Target, peptidyl-prolyl cis-trans isomerase: MKRNIVLLLSSVILCACSLNKAPEGVVECVIKTSEGSITVAVFPDKAPKSAAAFLAIVDKGLYKRSSFYRVLNDANQPSNAPKAELLQGGLWSRTKKRPEVPRVEHETTQQTGLRHLAGTLSLAREQPGSASSEFFICIADQPGLDYGGENNPDGQGYAAFGKVIGGMDVMRKIYNKPENDQYFDPPILIIDIVKR

Starting nanobody, numbered sequentially like the target: QVQLVESGGGLVQAGGSLRLSCAASGFTVSFYTSGWYRQAPGKQRELVAAIYSEGSTNYADFVKGRFTISRGNAKNTVYLQMNSLSVEDTAVYYCATTIRRFPDGVDIIYWGQGTQVTVSS

Here is the predicted structure of the unmutated complex.
Amino acid sequence: MKRNIVLLLSSVILCACSLNKAPEGVVECVIKTSEGSITVAVFPDKAPKSAAAFLAIVDKGLYKRSSFYRVLNDANQPSNAPKAELLQGGLWSRTKKRPEVPRVEHETTQQTGLRHLAGTLSLAREQPGSASSEFFICIADQPGLDYGGENNPDGQGYAAFGKVIGGMDVMRKIYNKPENDQYFDPPILIIDIVKR
Amino acid sequence: QVQLVESGGGLVQAGGSLRLSCAASGFTVSFYTSGWYRQAPGKQRELVAAIYSEGSTNYADFVKGRFTISRGNAKNTVYLQMNSLSVEDTAVYYCATTIRRFPDGVDIIYWGQGTQVTVSS
């Protein structure tokens, strides 16, 4: 008998019982695009408000026929600004009315322990607390987007909530698509974003 | 091509005054929010003052009415008038302008190179 479940949490001493990212701590999604699929891990245990907001939009099917519409790269930013390298997507479009979705309370990288690394999935926003449906994926390590980083006008960073776990080649293919003044031309279709 | 060039820093005795200038090129400064930031050795960069596109201003608490941000739109320049300087004001001062291209986007921040302000007792 394993009687001592009392000790449970602990079955494997060091692995601690604890939090082995208990599977419930990670939700996997597939971003299906016209260029292929990108698989992401979303972290509700680490960034509960940001992750829940994203997943609610996924659950409602609102990302169907959305797009990646913006890219920041070395060629389309001023030479004297801290560079960012990212793809931005979501419900915004030049031609379609954007659905109303709730705003999300801001969760800093200091609070969550997540950082902006290559592949990090994060919320776009104006001011802290204004994020909703728009998100971005970092192409490279972006410490300037973390709490206290120099890419932040207000010092609060952006709310990282997940990371790419598959389809980095698709992500980089999209990153290199034609753009004009940071807008993809044409936008890259997101067929849908679904849980896996 | 966007550029911000600061000038007007230097050495000043406590109680003195300096006026910093930030000449902008490649964009119209009055269309965007601009600010002055400072960084003392070993400290994080901090906001000193901001001027919003519509002309309202915001100051860090430590300014205590001693500094005034303004802009000269004909010269496309942002200014920081600093009065009653103290040793605690010693830092590199940076001009920055934030340009937003989307309602919900990662902002593009343009930083100047910085100008040293040193306040001697």

All structures and outcomes here are computed predictions, unverified by measurement.

Problem 1. How does the R100K variant compare with the starting design in predicted affinity?

Solution. It matches closely, so the start remains the incumbent, the best design so far. Lys100 in CDR3 keeps the positive charge and forms a salt bridge with target Glu126. The start cannot be placed reliably, so its contacts are unknown.

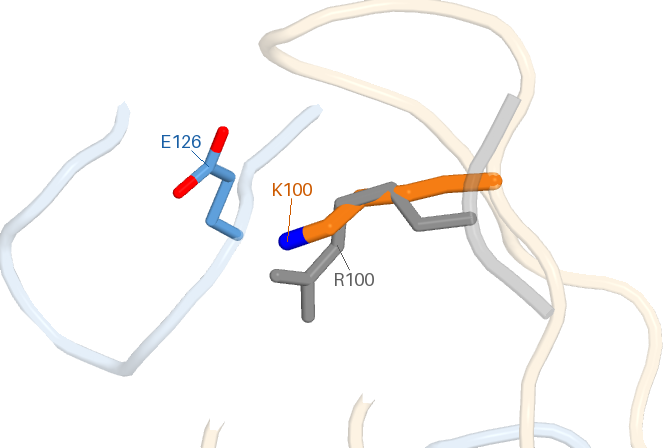
R100K beside target Glu126, with the old side chain gray, the new one orange and target residues blue. Only one of the repeated predictions is pictured each time, with dashes for its possible hydrogen bonds; some don't hold up in repeat predictions, and the text doesn't count them.

Problem 2. Classify predicted binding after V106Y as increased, decreased or unchanged.

Solution. Decreased. The mutation puts a large aromatic ring in CDR3, but neither design settles into a trustworthy position, so contacts cannot explain the loss.

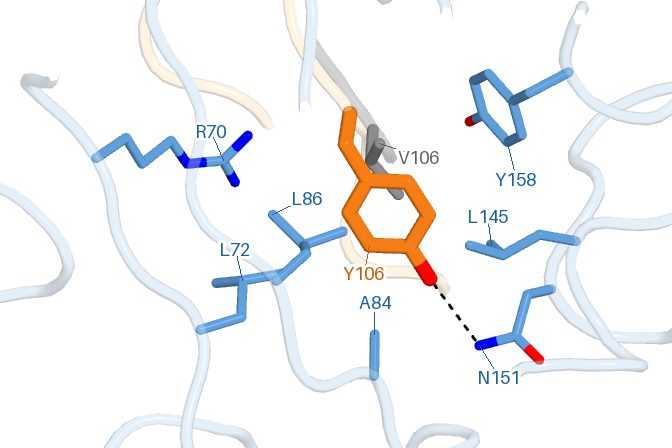
V106Y with target Arg70, Leu72, Leu86 and Tyr158.

Problem 3. True or false: E54D with D107G is predicted to favor binding.

Solution. True, by a wide margin, and this becomes the incumbent. The complex is now modelled with confidence, although Asp54 in CDR2 only grazes target Gln127, and Gly107 in CDR3 only brushes target Asn151 and Tyr158. Glycine may help by removing a charge or freeing the backbone, but neither mutation is tested alone.

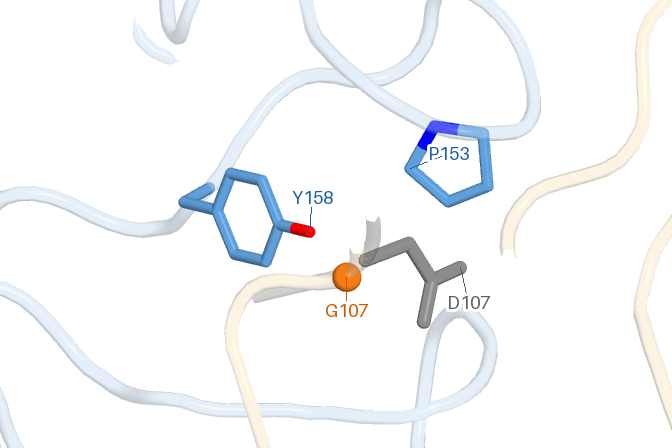
D107G with target Pro153 and Tyr158.

Problem 4. What are V106I and G107R together likely to do to binding?

Solution. Likely diminish it greatly. Ile106 keeps most of valine's hydrophobic partners, losing target Leu145, while Arg107 rests against target Glu126 and binder Arg100 no longer does. The new arginine may displace its neighbor, though isoleucine could share the blame.

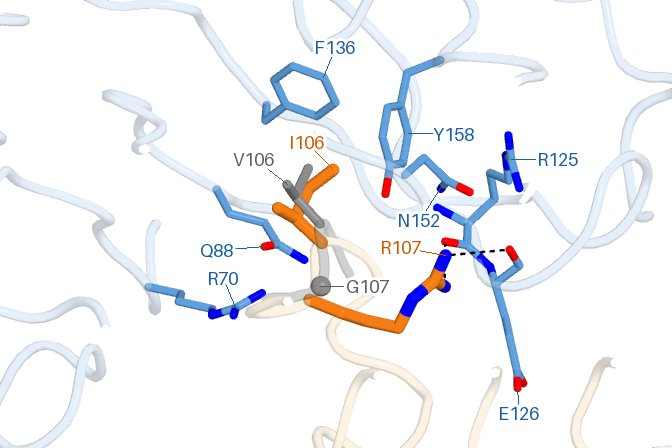
V106I and G107R with target Arg70, Glu126, Phe136 and Tyr158.

Problem 5. How does the R101F variant fare against the incumbent?

Solution. About equally in the prediction, so it is not kept. Arg101 in CDR3 forms a salt bridge with target Asp181 and lies against target Tyr183. Phenylalanine loses the bridge and scarcely reaches that tyrosine, suggesting that these contacts contribute little.

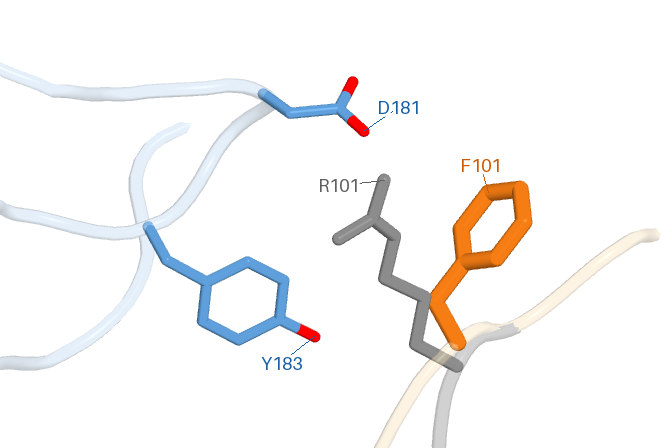
R101F with target Asp181 and Tyr183.

Problem 6. How does V106W compare with the incumbent in modelled affinity?

Solution. It falls short. Val106 nestles among target Leu72, Leu86, Phe136, Leu145 and Tyr158, with its backbone hydrogen-bonded to target Arg70. Tryptophan retains all this and also leans on that arginine, but binder Ile108 loses target Gln77. The larger ring may nudge the loop out of place.

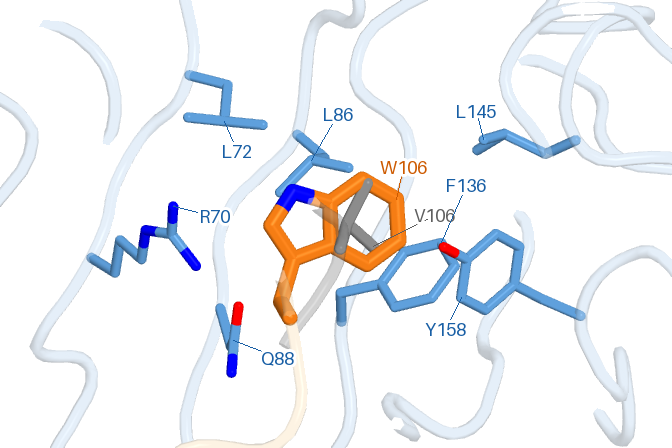
V106W with target Arg70, Leu72, Leu86, Phe136 and Tyr158.

Problem 7. Is computed binding increased, decreased or unchanged by G105S?

Solution. Increased, giving a new incumbent. Like glycine, Ser105 in CDR3 only skims target Arg70, Gln88, Ala124, Arg125 and Tyr158. Next door, binder Val106 gains a backbone hydrogen bond to target Gln88 while losing target Leu72, so serine may act by adjusting the loop's shape.

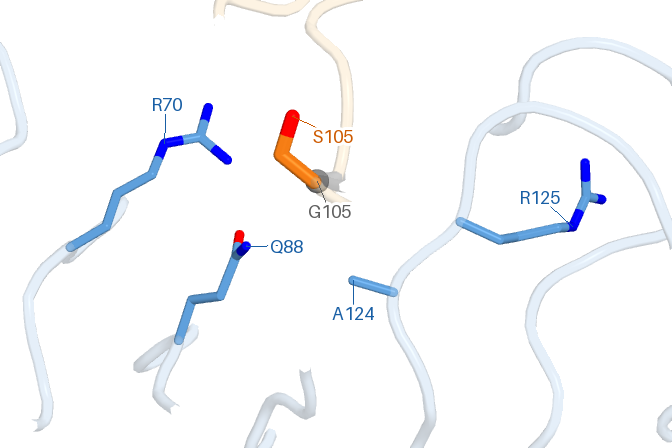
G105S with target Arg70, Gln88, Ala124 and Arg125.

Problem 8. True or false: T33A with S105L is expected to favor binding.

Solution. False; it is expected to disfavor binding strongly. In CDR1, Ala33 largely gives up threonine's contact with target Pro153. Leu105 presses against target Arg70, which serine only skimmed, putting a nonpolar group beside a charged residue. Either change could be costly.

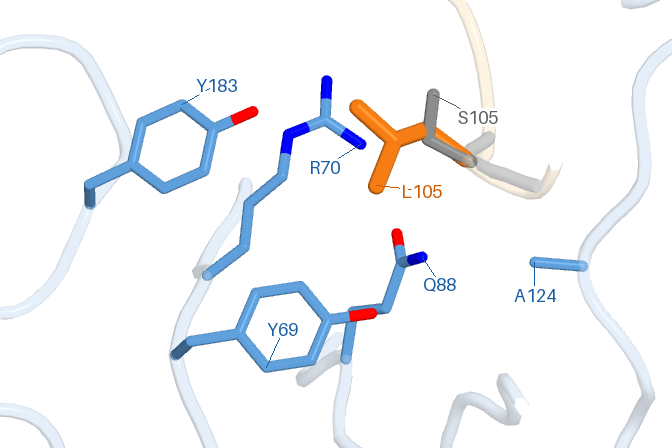
S105L with target Tyr69, Arg70, Gln88 and Tyr183.

Problem 9. What are Y52T and F102L likely to do to binding?

Solution. Likely little, and the incumbent stays. In CDR2, Thr52 loses tyrosine's packing against target Gln127, Pro128 and Asp154, and its hydrogen bond to that aspartate. In CDR3, Leu102 preserves phenylalanine's hydrophobic contact with target Trp92 and Tyr183. New hydrogen bonds elsewhere, including binder Ile109 to target Ser79, may compensate.

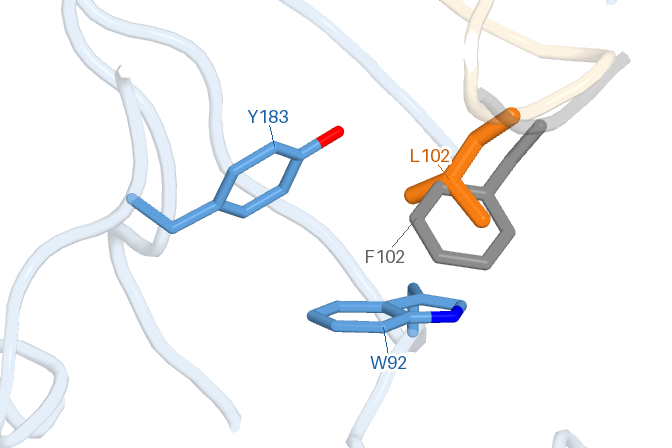
F102L with target Trp92 and Tyr183.

Problem 10. Briefly, how does the variant with D54T and S105Y fare?

Solution. It is predicted to fare about as well as the incumbent, which stays. Thr54 loses aspartate's hydrogen bond to target Gln127, while Tyr105 adds packing and hydrogen bonds with target Arg70 and Tyr183. Gain and loss may cancel.

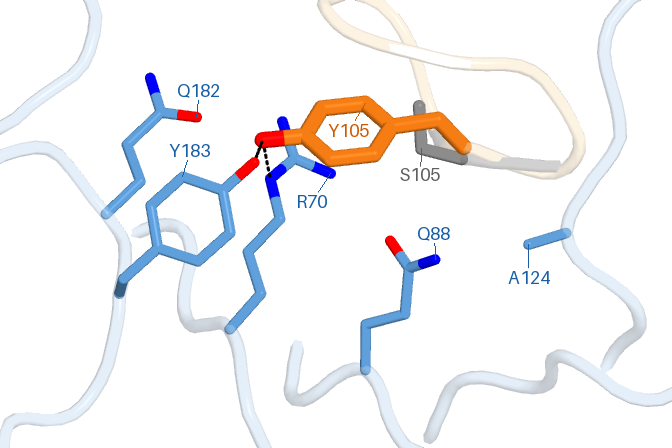
S105Y with target Arg70, Gln88 and Tyr183.

Problem 11. How does S105L alone compare with the incumbent in predicted affinity?

Solution. It falls far short, so leucine is harmful even without T33A. Here it makes fuller contact than serine, against target Ala124, Arg125 and Glu134, with a backbone hydrogen bond to that arginine. Since tyrosine is tolerated alongside D54T, size alone is a poor explanation. Leucine may instead cover polar groups without offering them a hydroxyl.

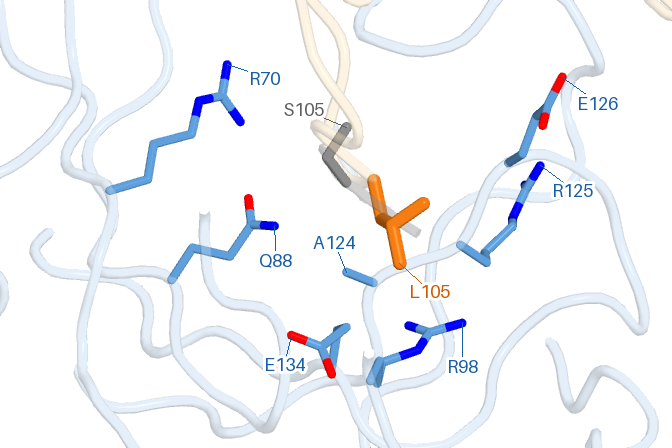
S105L with target Ala124, Arg125 and Glu134.

Problem 12. Classify modelled binding after Y52H with T98I as increased, decreased or unchanged.

Solution. Sharply decreased. His52 still meets target Asp154, but loses tyrosine's hydrogen bond there and its packing with target Gln127 and Pro128. In CDR3, Ile98 keeps threonine's contact with target Pro153 and adds target Asn152, possibly crowding that loop. The two effects cannot be separated.

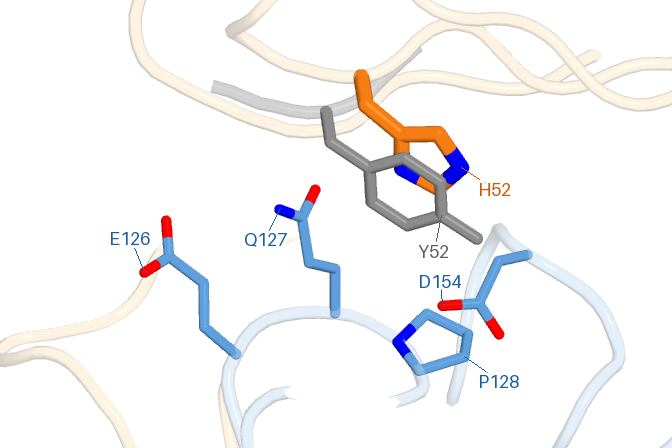
Y52H with target Gln127, Pro128 and Asp154.

Problem 13. True or false: V106Q is predicted to favor binding.

Solution. False; predicted binding is far worse. Val106 sits against target Leu86, Phe136 and Tyr158, whereas the glutamine variant has no dependable placement. A polar amide probably suits this hydrophobic patch poorly.

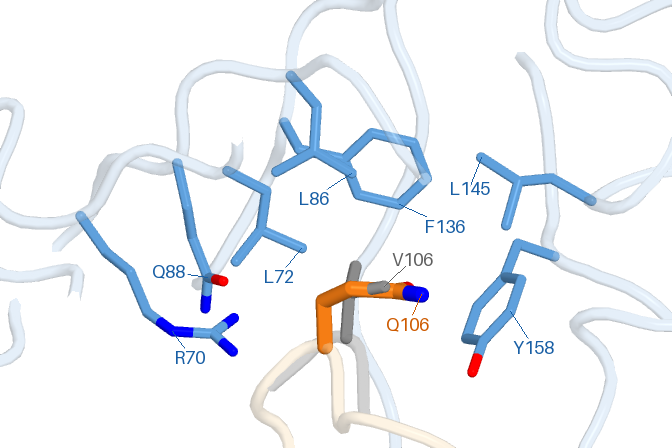
V106Q with target Leu86, Phe136 and Tyr158.

Problem 14. What are Y52S and Y110M likely to do to binding?

Solution. Likely diminish it greatly. Ser52 sheds tyrosine's contacts, hardly reaching target Gln127, and Met110 in CDR3 keeps target Pro78 but loses target Asn80. The Y52T variant survives similar losses at position 52, which hints that binder Tyr110 matters but does not prove it.

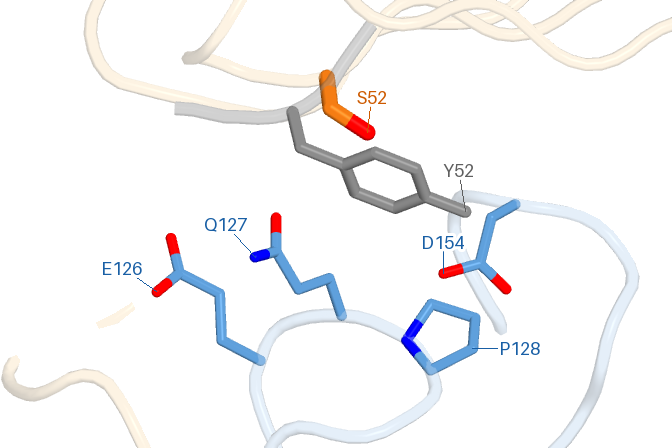
Y52S with target Gln127, Pro128 and Asp154.

Problem 15. How does T98A fare against the incumbent?

Solution. It fares better in the prediction and is kept. Alanine retains threonine's contact with target Pro153. Binder framework residue Tyr37 now meets that proline and hydrogen-bonds to the backbone of target Gly155, while binder Arg100 bonds to target Tyr158. A smaller side chain may let this target loop settle closer, although these gains also appear in losing variants.

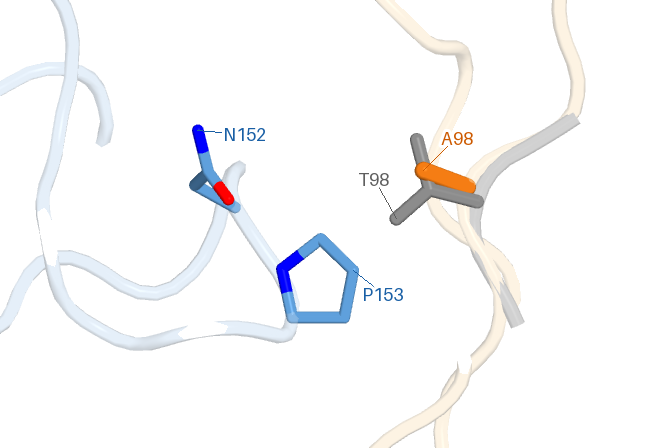
T98A with target Asn152 and Pro153.

The best design overall carries E54D, T98A, G105S and D107G, and is predicted to bind far better than the start, through a confidently modelled interface: QVQLVESGGGLVQAGGSLRLSCAASGFTVSFYTSGWYRQAPGKQRELVAAIYSDGSTNYADFVKGRFTISRGNAKNTVYLQMNSLSVEDTAVYYCATAIRRFPDSVGIIYWGQGTQVTVSS

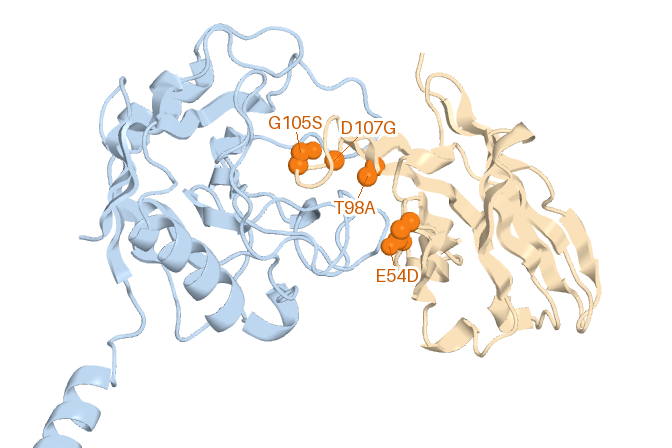
The final complex, with the target pale blue, the binder pale orange and side chains that differ from the start as orange spheres.

The predictions favor an interface carried mainly by CDR3. Binder position 106 does best with compact, hydrophobic valine against target Leu86, Phe136 and Tyr158, its backbone bonded to target Arg70 and Gln88. Small residues suit the binder nearby: serine at 105, alanine at 98 and, on paired evidence only, glycine at 107 with aspartate at 54. Binder Tyr37, Tyr52 and Tyr110 supply aromatic packing and hydrogen bonds to the surrounding target loops, though none is tested alone, while the salt bridge from binder Arg101 appears dispensable.

The predictions disfavor glutamine or large aromatics at 106 and leucine at 105. They also disfavor the pairs V106I with G107R, Y52H with T98I, and Y52S with Y110M.